The target is a tail assembly chaperone, or possibly one domain of it.

Target sequence: MDAGDATGGSRVLAGLIDKFGGAILADLLQYYRVDLRDLFSEEDPISPRFVLALVLCLPKDGAFYAERRGGQQYRGWDEDRYGLADIYDAIQAGNHILMLANRDPNKPKPQAPKPYPRPEDTEKKTAAPKPGSFAAMVVAAKKATRERKERESA

The starting design is a 69-residue minibinder: SEADLLRLKYVAAKVLVEAGDASEPVRTYVKRLKESKDPEARKYASLMVDYAGKVDPEAHERFIRELRQ

Modelled complex:
Amino acid sequence: MDAGDATGGSRVLAGLIDKFGGAILADLLQYYRVDLRDLFSEEDPISPRFVLALVLCLPKDGAFYAERRGGQQYRGWDEDRYGLADIYDAIQAGNHILMLANRDPNKPKPQAPKPYPRPEDTEKKTAAPKPGSFAAMVVAAKKATRERKERESA
Amino acid sequence: SEADLLRLKYVAAKVLVEAGDASEPVRTYVKRLKESKDPEARKYASLMVDYAGKVDPEAHERFIRELRQ
Repeated sequence: MDAGDATGGSRVLAGLIDKFGGAILADLLQYYRVDLRDLFSEEDPISPRFVLALVLCLPKDGAFYAERRGGQQYRGWDEDRYGLADIYDAIQAGNHILMLANRDPNKPKPQAPKPYPRPEDTEKKTAAPKPGSFAAMVVAAKKATRERKERESA
Repeated sequence: SEADLLRLKYVAAKVLVEAGDASEPVRTYVKRLKESKDPEARKYASLMVDYAGKVDPEAHERFIRELRQ
């Protein structure tokens, strides 16, 4: 890490913004009221190291960590929410046991409860972002780049 | 390094343009890159103008207007 104080953290931050820029923009504004435009200020530019520190401290249920996990379906899914989903499942399983214990043996068994939906459940369907959203623009840009490279390689 | 900072500002400007931001700080930065003695900076300016046109034609027109001055 040979960068001077004014440029410290620029390489790492650039890599993060290159991959997750829209989510970083949104999260910095939402959680810190920090505006990426401040990187361009002539009088008092925000340092790359400061911005990087903020990004690395962003909450796990925010947009940045959601994109790192595979998409915006993960937004709002920190450790606490997974814990609540697990508690929900345990309560439903307990209710099911009670229904089985008290059932009329001449009637069909009660159906087992469905697990609480988790963000992993929507990965298989590849939920496309809404048209016109920032995420949709990022996805479209990545797709176009990939398709261009494929044509050039053919 | 200075190259790392240049790349950082380029990727940040791309994100802001994608979000529809044609604000004076971003436009002023692109104009400065176009006027730079560093050929790599001028290349980034050209890439920014082209990228803005692909994402939002109104942003492209705003960038062109600024660069003409």

The site is mostly helical. It offers nonpolar side chains, including target L13, A14, I17, L25, F40 and P48, alongside charged R11, D18, R37 and E42. The binder meets it mainly with its first helix, and every substitution below is in the binder. All structures and effects on binding are computational predictions, not measurements.

## Trial 1: L8->E and A12->K

Binder L8 rests against target S10, L13, A14 and P48, and binder A12 against target F40. Will the target be bound less tightly after L8->E and A12->K?

Result: Yes, far less tightly, the prediction says. No reliable binding pose emerges. Both substitutions bring charge to largely nonpolar surfaces, where shedding water is probably costly, but their effects cannot be separated.

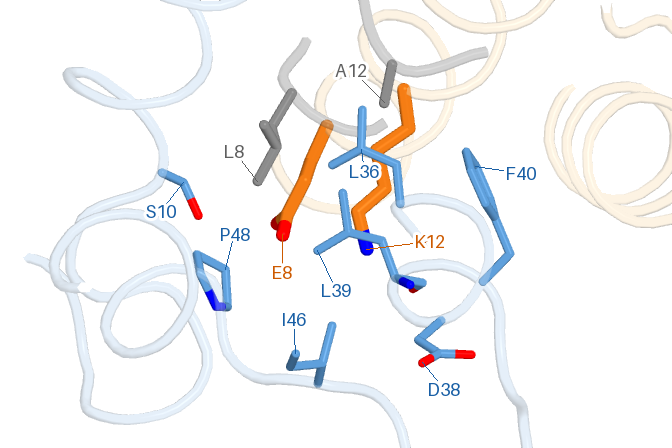
L8->E and A12->K on the earlier pose near target S10, F40 and P48, with old side chains gray, new ones orange and target residues blue. Here and below, any dashes link polar atoms that lie close in one sampled model; the description keeps to bonds found in a majority of the models.

## Trial 2: H60->Y

Binder H60, in the fourth helix, has no lasting contact with the target. What is the expected effect of H60->Y on binding?

Result: Essentially none is expected. Tyrosine also stays clear of the target, which likely explains the indifference.

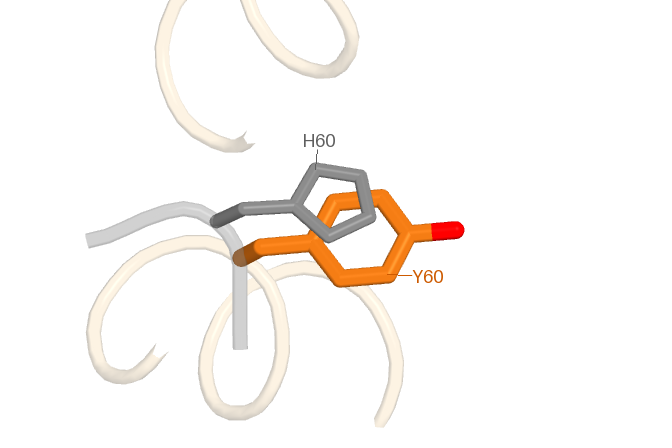
H60->Y, with no target residue close enough to draw.

## Trial 3: V15->I

Binder V15, in the first helix, lies against target G21 and L25. Suppose V15->I were introduced. What would happen to binding?

Result: Probably little change. Isoleucine keeps the same partners, so its extra carbon seems to fit without adding much.

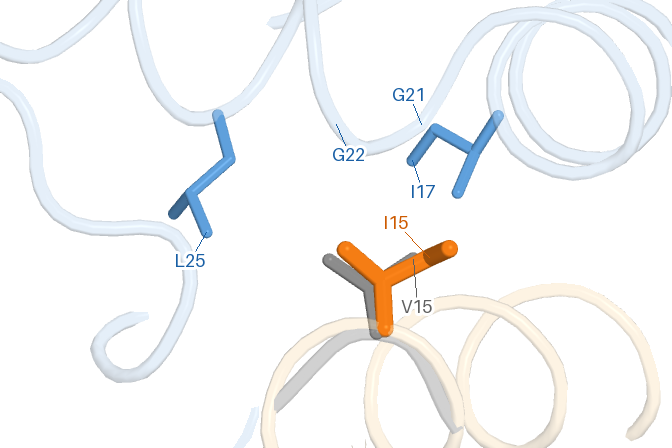
V15->I beside target G21 and L25.

## Trial 4: E2->D and L5->Q

Near the binder's N-terminus, E2 grazes target T7 and L5 leans on it. What happens to affinity with E2->D and L5->Q?

Result: Predicted affinity holds steady. Aspartate makes no lasting contact and glutamine only brushes target S10, suggesting that the old contacts matter little.

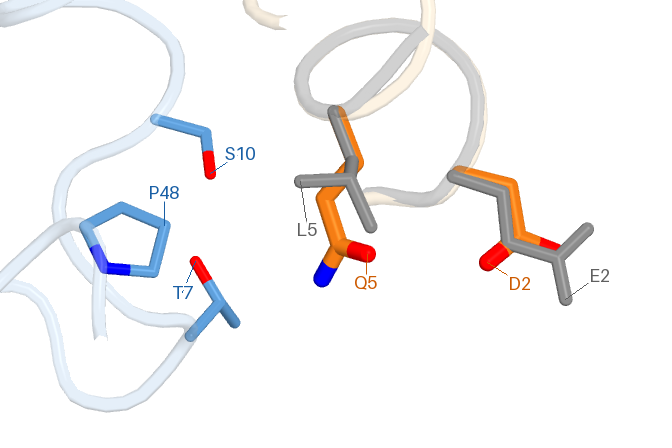
E2->D and L5->Q near target T7 and S10.

## Trial 5: R7->M and Y29->A

Binder R7 touches target A14 and forms a salt bridge with target D18. Binder Y29, in the second helix, meets target F40. Would the R7->M, Y29->A variant bind better or worse than the running best?

Result: Far worse, as modelled. Methionine loses the salt bridge and only skims target A14. Alanine still reaches target F40 but offers much less surface than a ring. Either loss could be responsible.

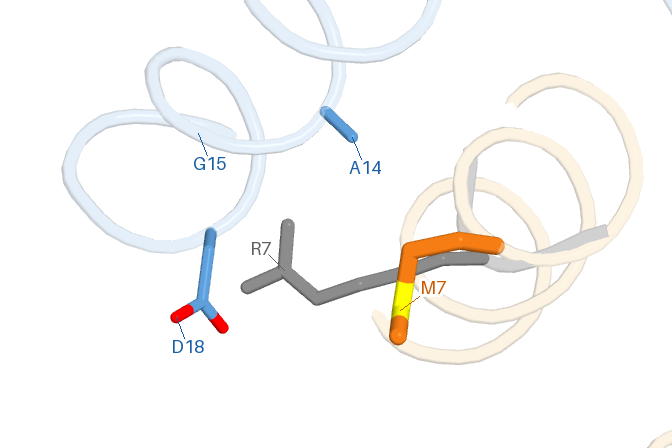
R7->M near target A14 and D18.

## Trial 6: R7->I and L8->I

Binder R7 pairs with target D18, while binder L8 nestles among target S10, L13, A14 and P48. Where does the R7->I, L8->I variant stand relative to the running best?

Result: Behind it in predicted binding. The pose shifts, the salt bridge disappears, and binder I8 misses target A14. Isoleucine branches close to the backbone and may fit less well, though the lost charge could also contribute.

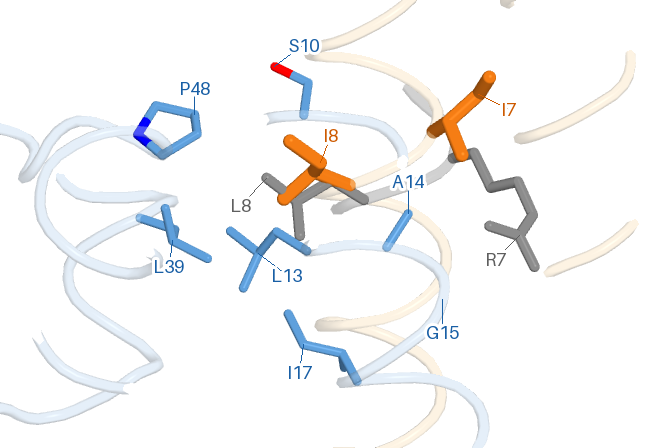
R7->I and L8->I near target S10, L13, A14 and P48.

## Trial 7: L8->R and V15->A

Binder L8 occupies the pocket by target L13 and P48, and binder V15 covers target G21 and L25. Will the target be bound less tightly after L8->R and V15->A?

Result: Yes, far less tightly in the model, which finds no convincing pose. Arginine plausibly clashes with the pocket's nonpolar character, while alanine may leave a gap.

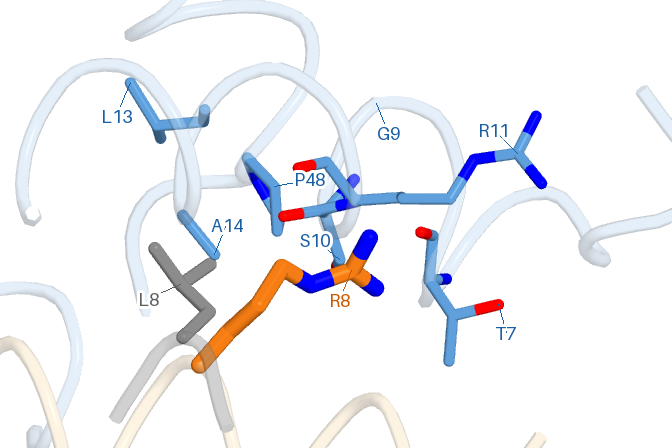
L8->R on the earlier pose, near target S10, L13, A14 and P48.

## Trial 8: L5->A and K9->I

In the first helix, binder L5 contacts target T7 and binder K9 lies along target F40. What is the expected effect of L5->A and K9->I?

Result: Binding is expected to stay about the same. Alanine just grazes target S10, while isoleucine meets target L39 and F40. A nonpolar side chain can apparently stand in for lysine's hydrocarbon stem.

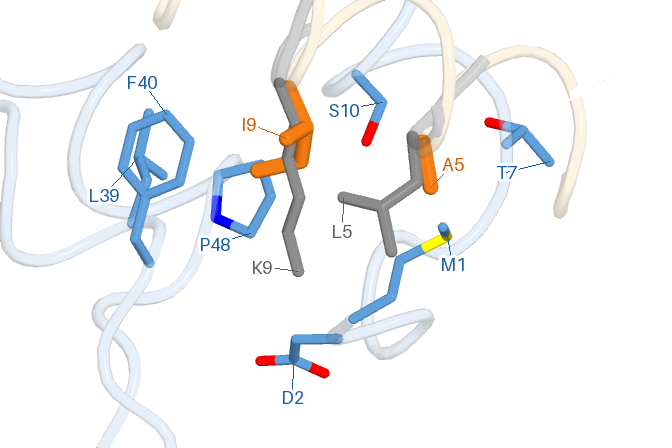
L5->A and K9->I near target T7, S10, L39 and F40.

## Trial 9: L16->S and Y29->L

Binder L16 touches target L36, R37 and F40, and binder Y29 also touches target F40. Suppose L16->S and Y29->L were introduced. What would happen to binding?

Result: It would probably change little. Serine makes only glancing contact, but leucine stays on target F40. Binder S23 gains a hydrogen bond to target R37, and binder A12 reaches target L36, which may offset the loss.

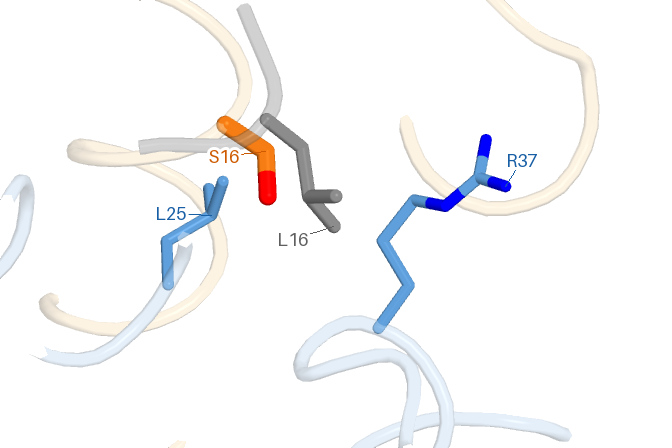
L16->S near target L25 and R37.

## Trial 10: L8->G and D21->L

Binder L8 sits in its pocket by target L13, and binder D21, in a loop, forms a salt bridge with target R37. What happens to affinity with L8->G and D21->L?

Result: Predicted affinity falls sharply, and no dependable pose remains. Glycine would empty the pocket and loosen the helix, a likely cause, though D21->L is not tested alone.

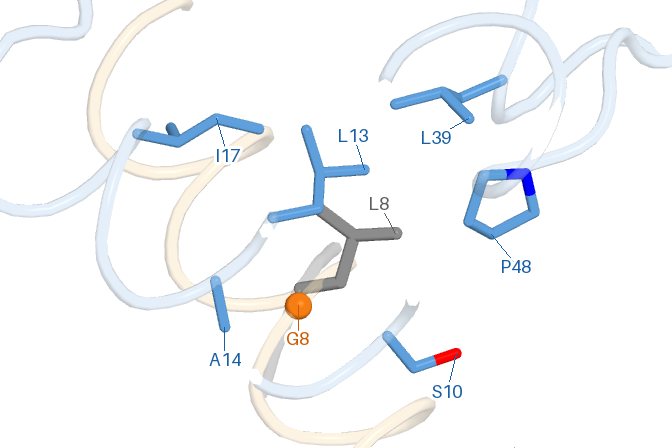
L8->G near target L13, A14 and P48.

## Trial 11: K43->A

Binder K43, in the third helix, makes no persistent target contact. Would the K43->A variant bind better or worse than the running best?

Result: Neither; it is predicted to bind about as well. Alanine likewise stays off the target, and the small contact changes elsewhere seem unimportant.

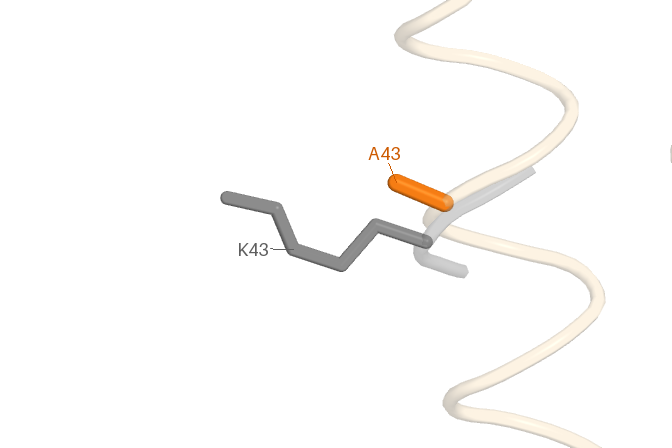
K43->A, with no target residue close enough to draw.

## Trial 12: S1->Q and D4->E

Binder S1 makes a backbone hydrogen bond with target T7, and binder D4 touches target S10 and R11. Where does the S1->Q, D4->E variant stand relative to the running best?

Result: Level with it in computed binding. The hydrogen bond goes, and glutamate keeps only target R11. This end of the binder again appears forgiving.

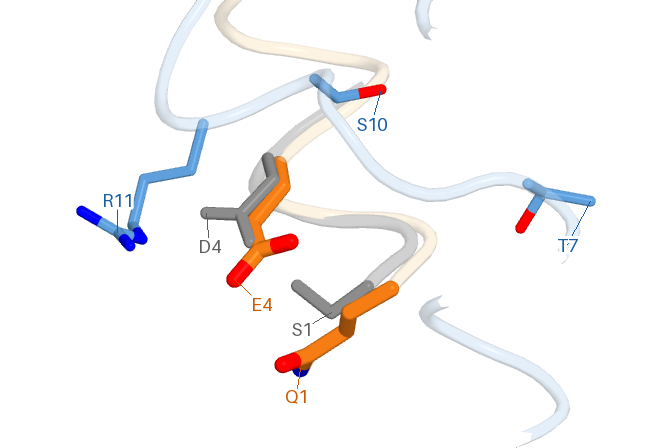
S1->Q and D4->E near target T7, S10 and R11.

## Trial 13: L8->Y and A19->L

Binder L8 contacts target S10, L13, A14 and P48, while binder A19 brushes target L25. Will the target be bound less tightly after L8->Y and A19->L?

Result: Yes, less tightly, by prediction. Tyrosine trades target A14 for I17 and L39, and leucine settles on target L25. However, binder K9 and A12 lose target F40, and binder V15 loses target L25. The added bulk may be pushing the helix off its other partners.

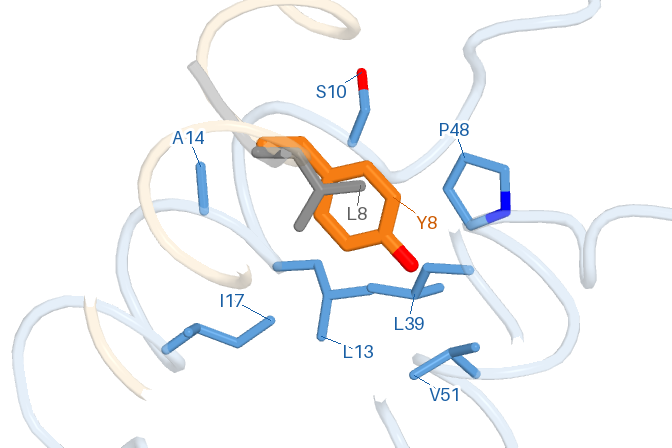
L8->Y among target L13, I17, L39 and P48.

## Trial 14: D21->A

Binder D21 reaches from its loop to form a salt bridge with target R37. What is the expected effect of D21->A on binding?

Result: It is expected to enhance binding, and this variant becomes the running best. Alanine hardly touches target R37. Binder A12 gains target L36, but so it does in several variants that fare no better, so the contacts do not explain the gain. An exposed salt bridge may be worth little in water.

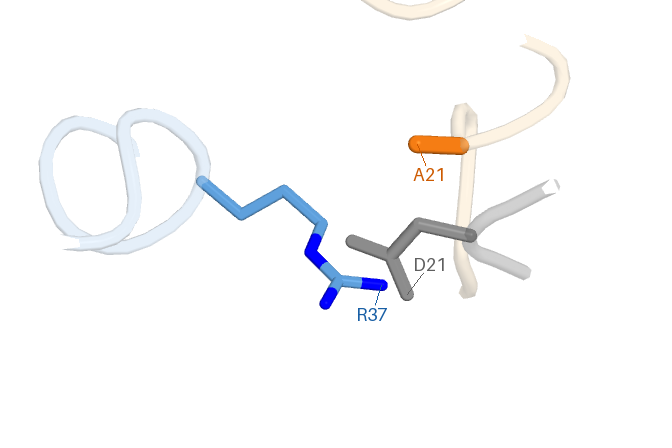
D21->A beside target R37.

## Trial 15: A13->Q and Y29->L

Binder A13 and Y29 meet target F40 from the first and second helices. Suppose A13->Q and Y29->L were added to the running best. What would happen to binding?

Result: It would probably weaken greatly, as no trustworthy pose is found. Y29->L is tolerated in trial 9, so suspicion falls on glutamine crowding target F40, though the surrounding sequence differs.

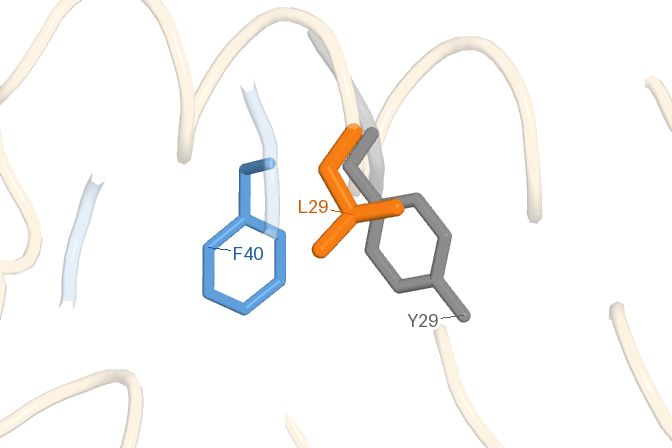
Y29->L on the earlier pose, beside target F40.

## Trial 16: R7->K and V11->L

Binder R7 contacts target A14 and D18, and binder V11 touches both of these plus target I17. What happens to affinity with R7->K and V11->L?

Result: Modelled affinity holds steady. Lysine keeps the charge but no lasting contact, and leucine retains target A14 and D18. The salt bridge to target D18 therefore seems dispensable here.

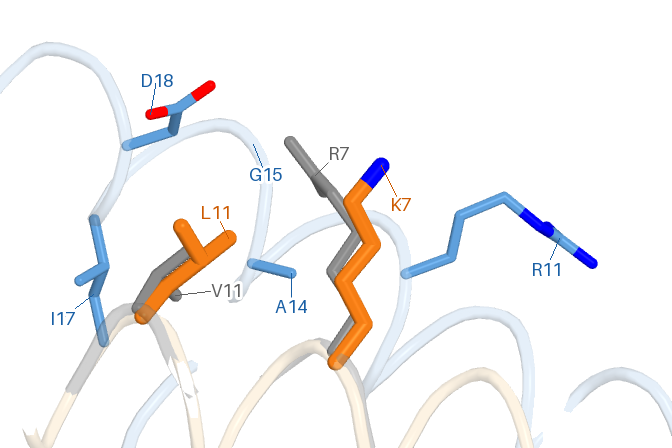
R7->K and V11->L near target A14, I17 and D18.

## Trial 17: V11->A and T28->R

Binder V11 lies on target A14, I17 and D18, while binder T28, in the second helix, skims target E42. Would the V11->A, T28->R variant bind better or worse than the running best?

Result: Better, as predicted, and both substitutions join D21->A in the running best. Alanine touches only target I17, and arginine forms a salt bridge with target E42. The charge pair may help, as may alanine's liking for helices, but neither is isolated.

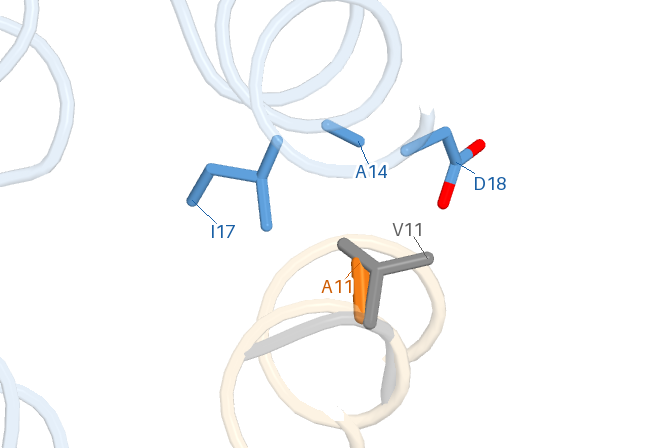
V11->A near target A14, I17 and D18.

## Trial 18: Y29->I

Binder Y29 rests on target F40. Where does the Y29->I variant stand relative to the running best?

Result: Far behind in predicted binding. Isoleucine still touches target F40, but binder V26 no longer does, and binder K9 loses a hydrogen bond to the backbone of target L39. Since leucine is tolerated here once, shape may matter more than aromaticity, with isoleucine's early branch disturbing its neighbors.

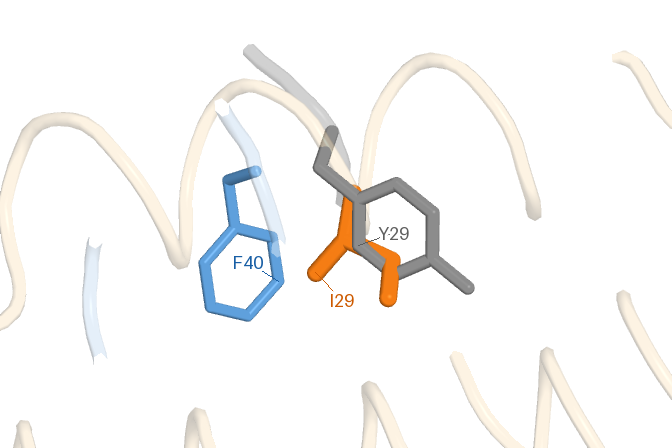
Y29->I beside target F40.

## Trial 19: L8->M

Binder L8 still sits among target S10, L13, A14 and P48. Will the target be bound less tightly after L8->M?

Result: No, about equally tightly in the prediction. Methionine keeps all of these partners and adds target L39. Flexible, nonpolar and close to leucine in size, it probably adapts to the pocket.

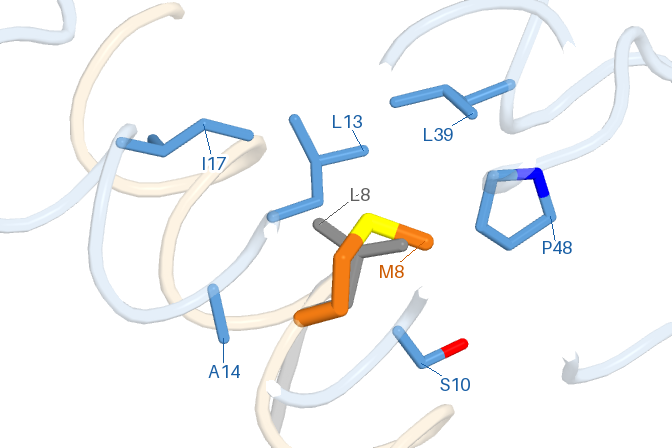
L8->M among target L13, A14, L39 and P48.

## The overall best

The design from trial 17 carries V11->A, D21->A and T28->R. It has a confidently modelled interface and is predicted to bind far better than the start.

Final sequence: SEADLLRLKYAAAKVLVEAGAASEPVRRYVKRLKESKDPEARKYASLMVDYAGKVDPEAHERFIRELRQ

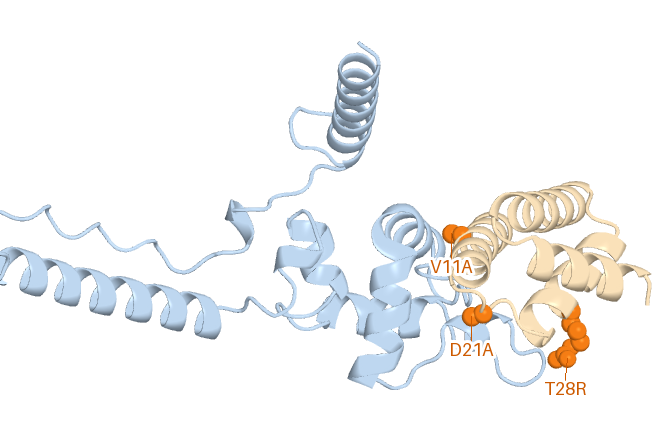
The final complex, with the target pale blue, the binder pale orange and the substituted side chains as orange spheres.

## What this target wants

The predictions favor a binder anchored at two nonpolar patches. For the pocket by target L13, A14 and P48, they favor leucine or methionine at binder position 8. Variants with a charged residue, glycine, isoleucine or tyrosine there all fare worse, though each carries a second substitution. Around target F40, they favor keeping alanine at binder positions 12 and 13 and tyrosine at 29, and avoiding isoleucine at 29 or long polar side chains at 12 and 13.

Elsewhere on the binder, valine or isoleucine suits position 15, alanine is preferred to aspartate at 21, and alanine at 11 does well together with an arginine at 28 facing target E42. Keeping a positive charge at binder position 7 looks prudent, although its salt bridge appears optional. The substitutions tried near the binder's N-terminus and away from the interface make little predicted difference.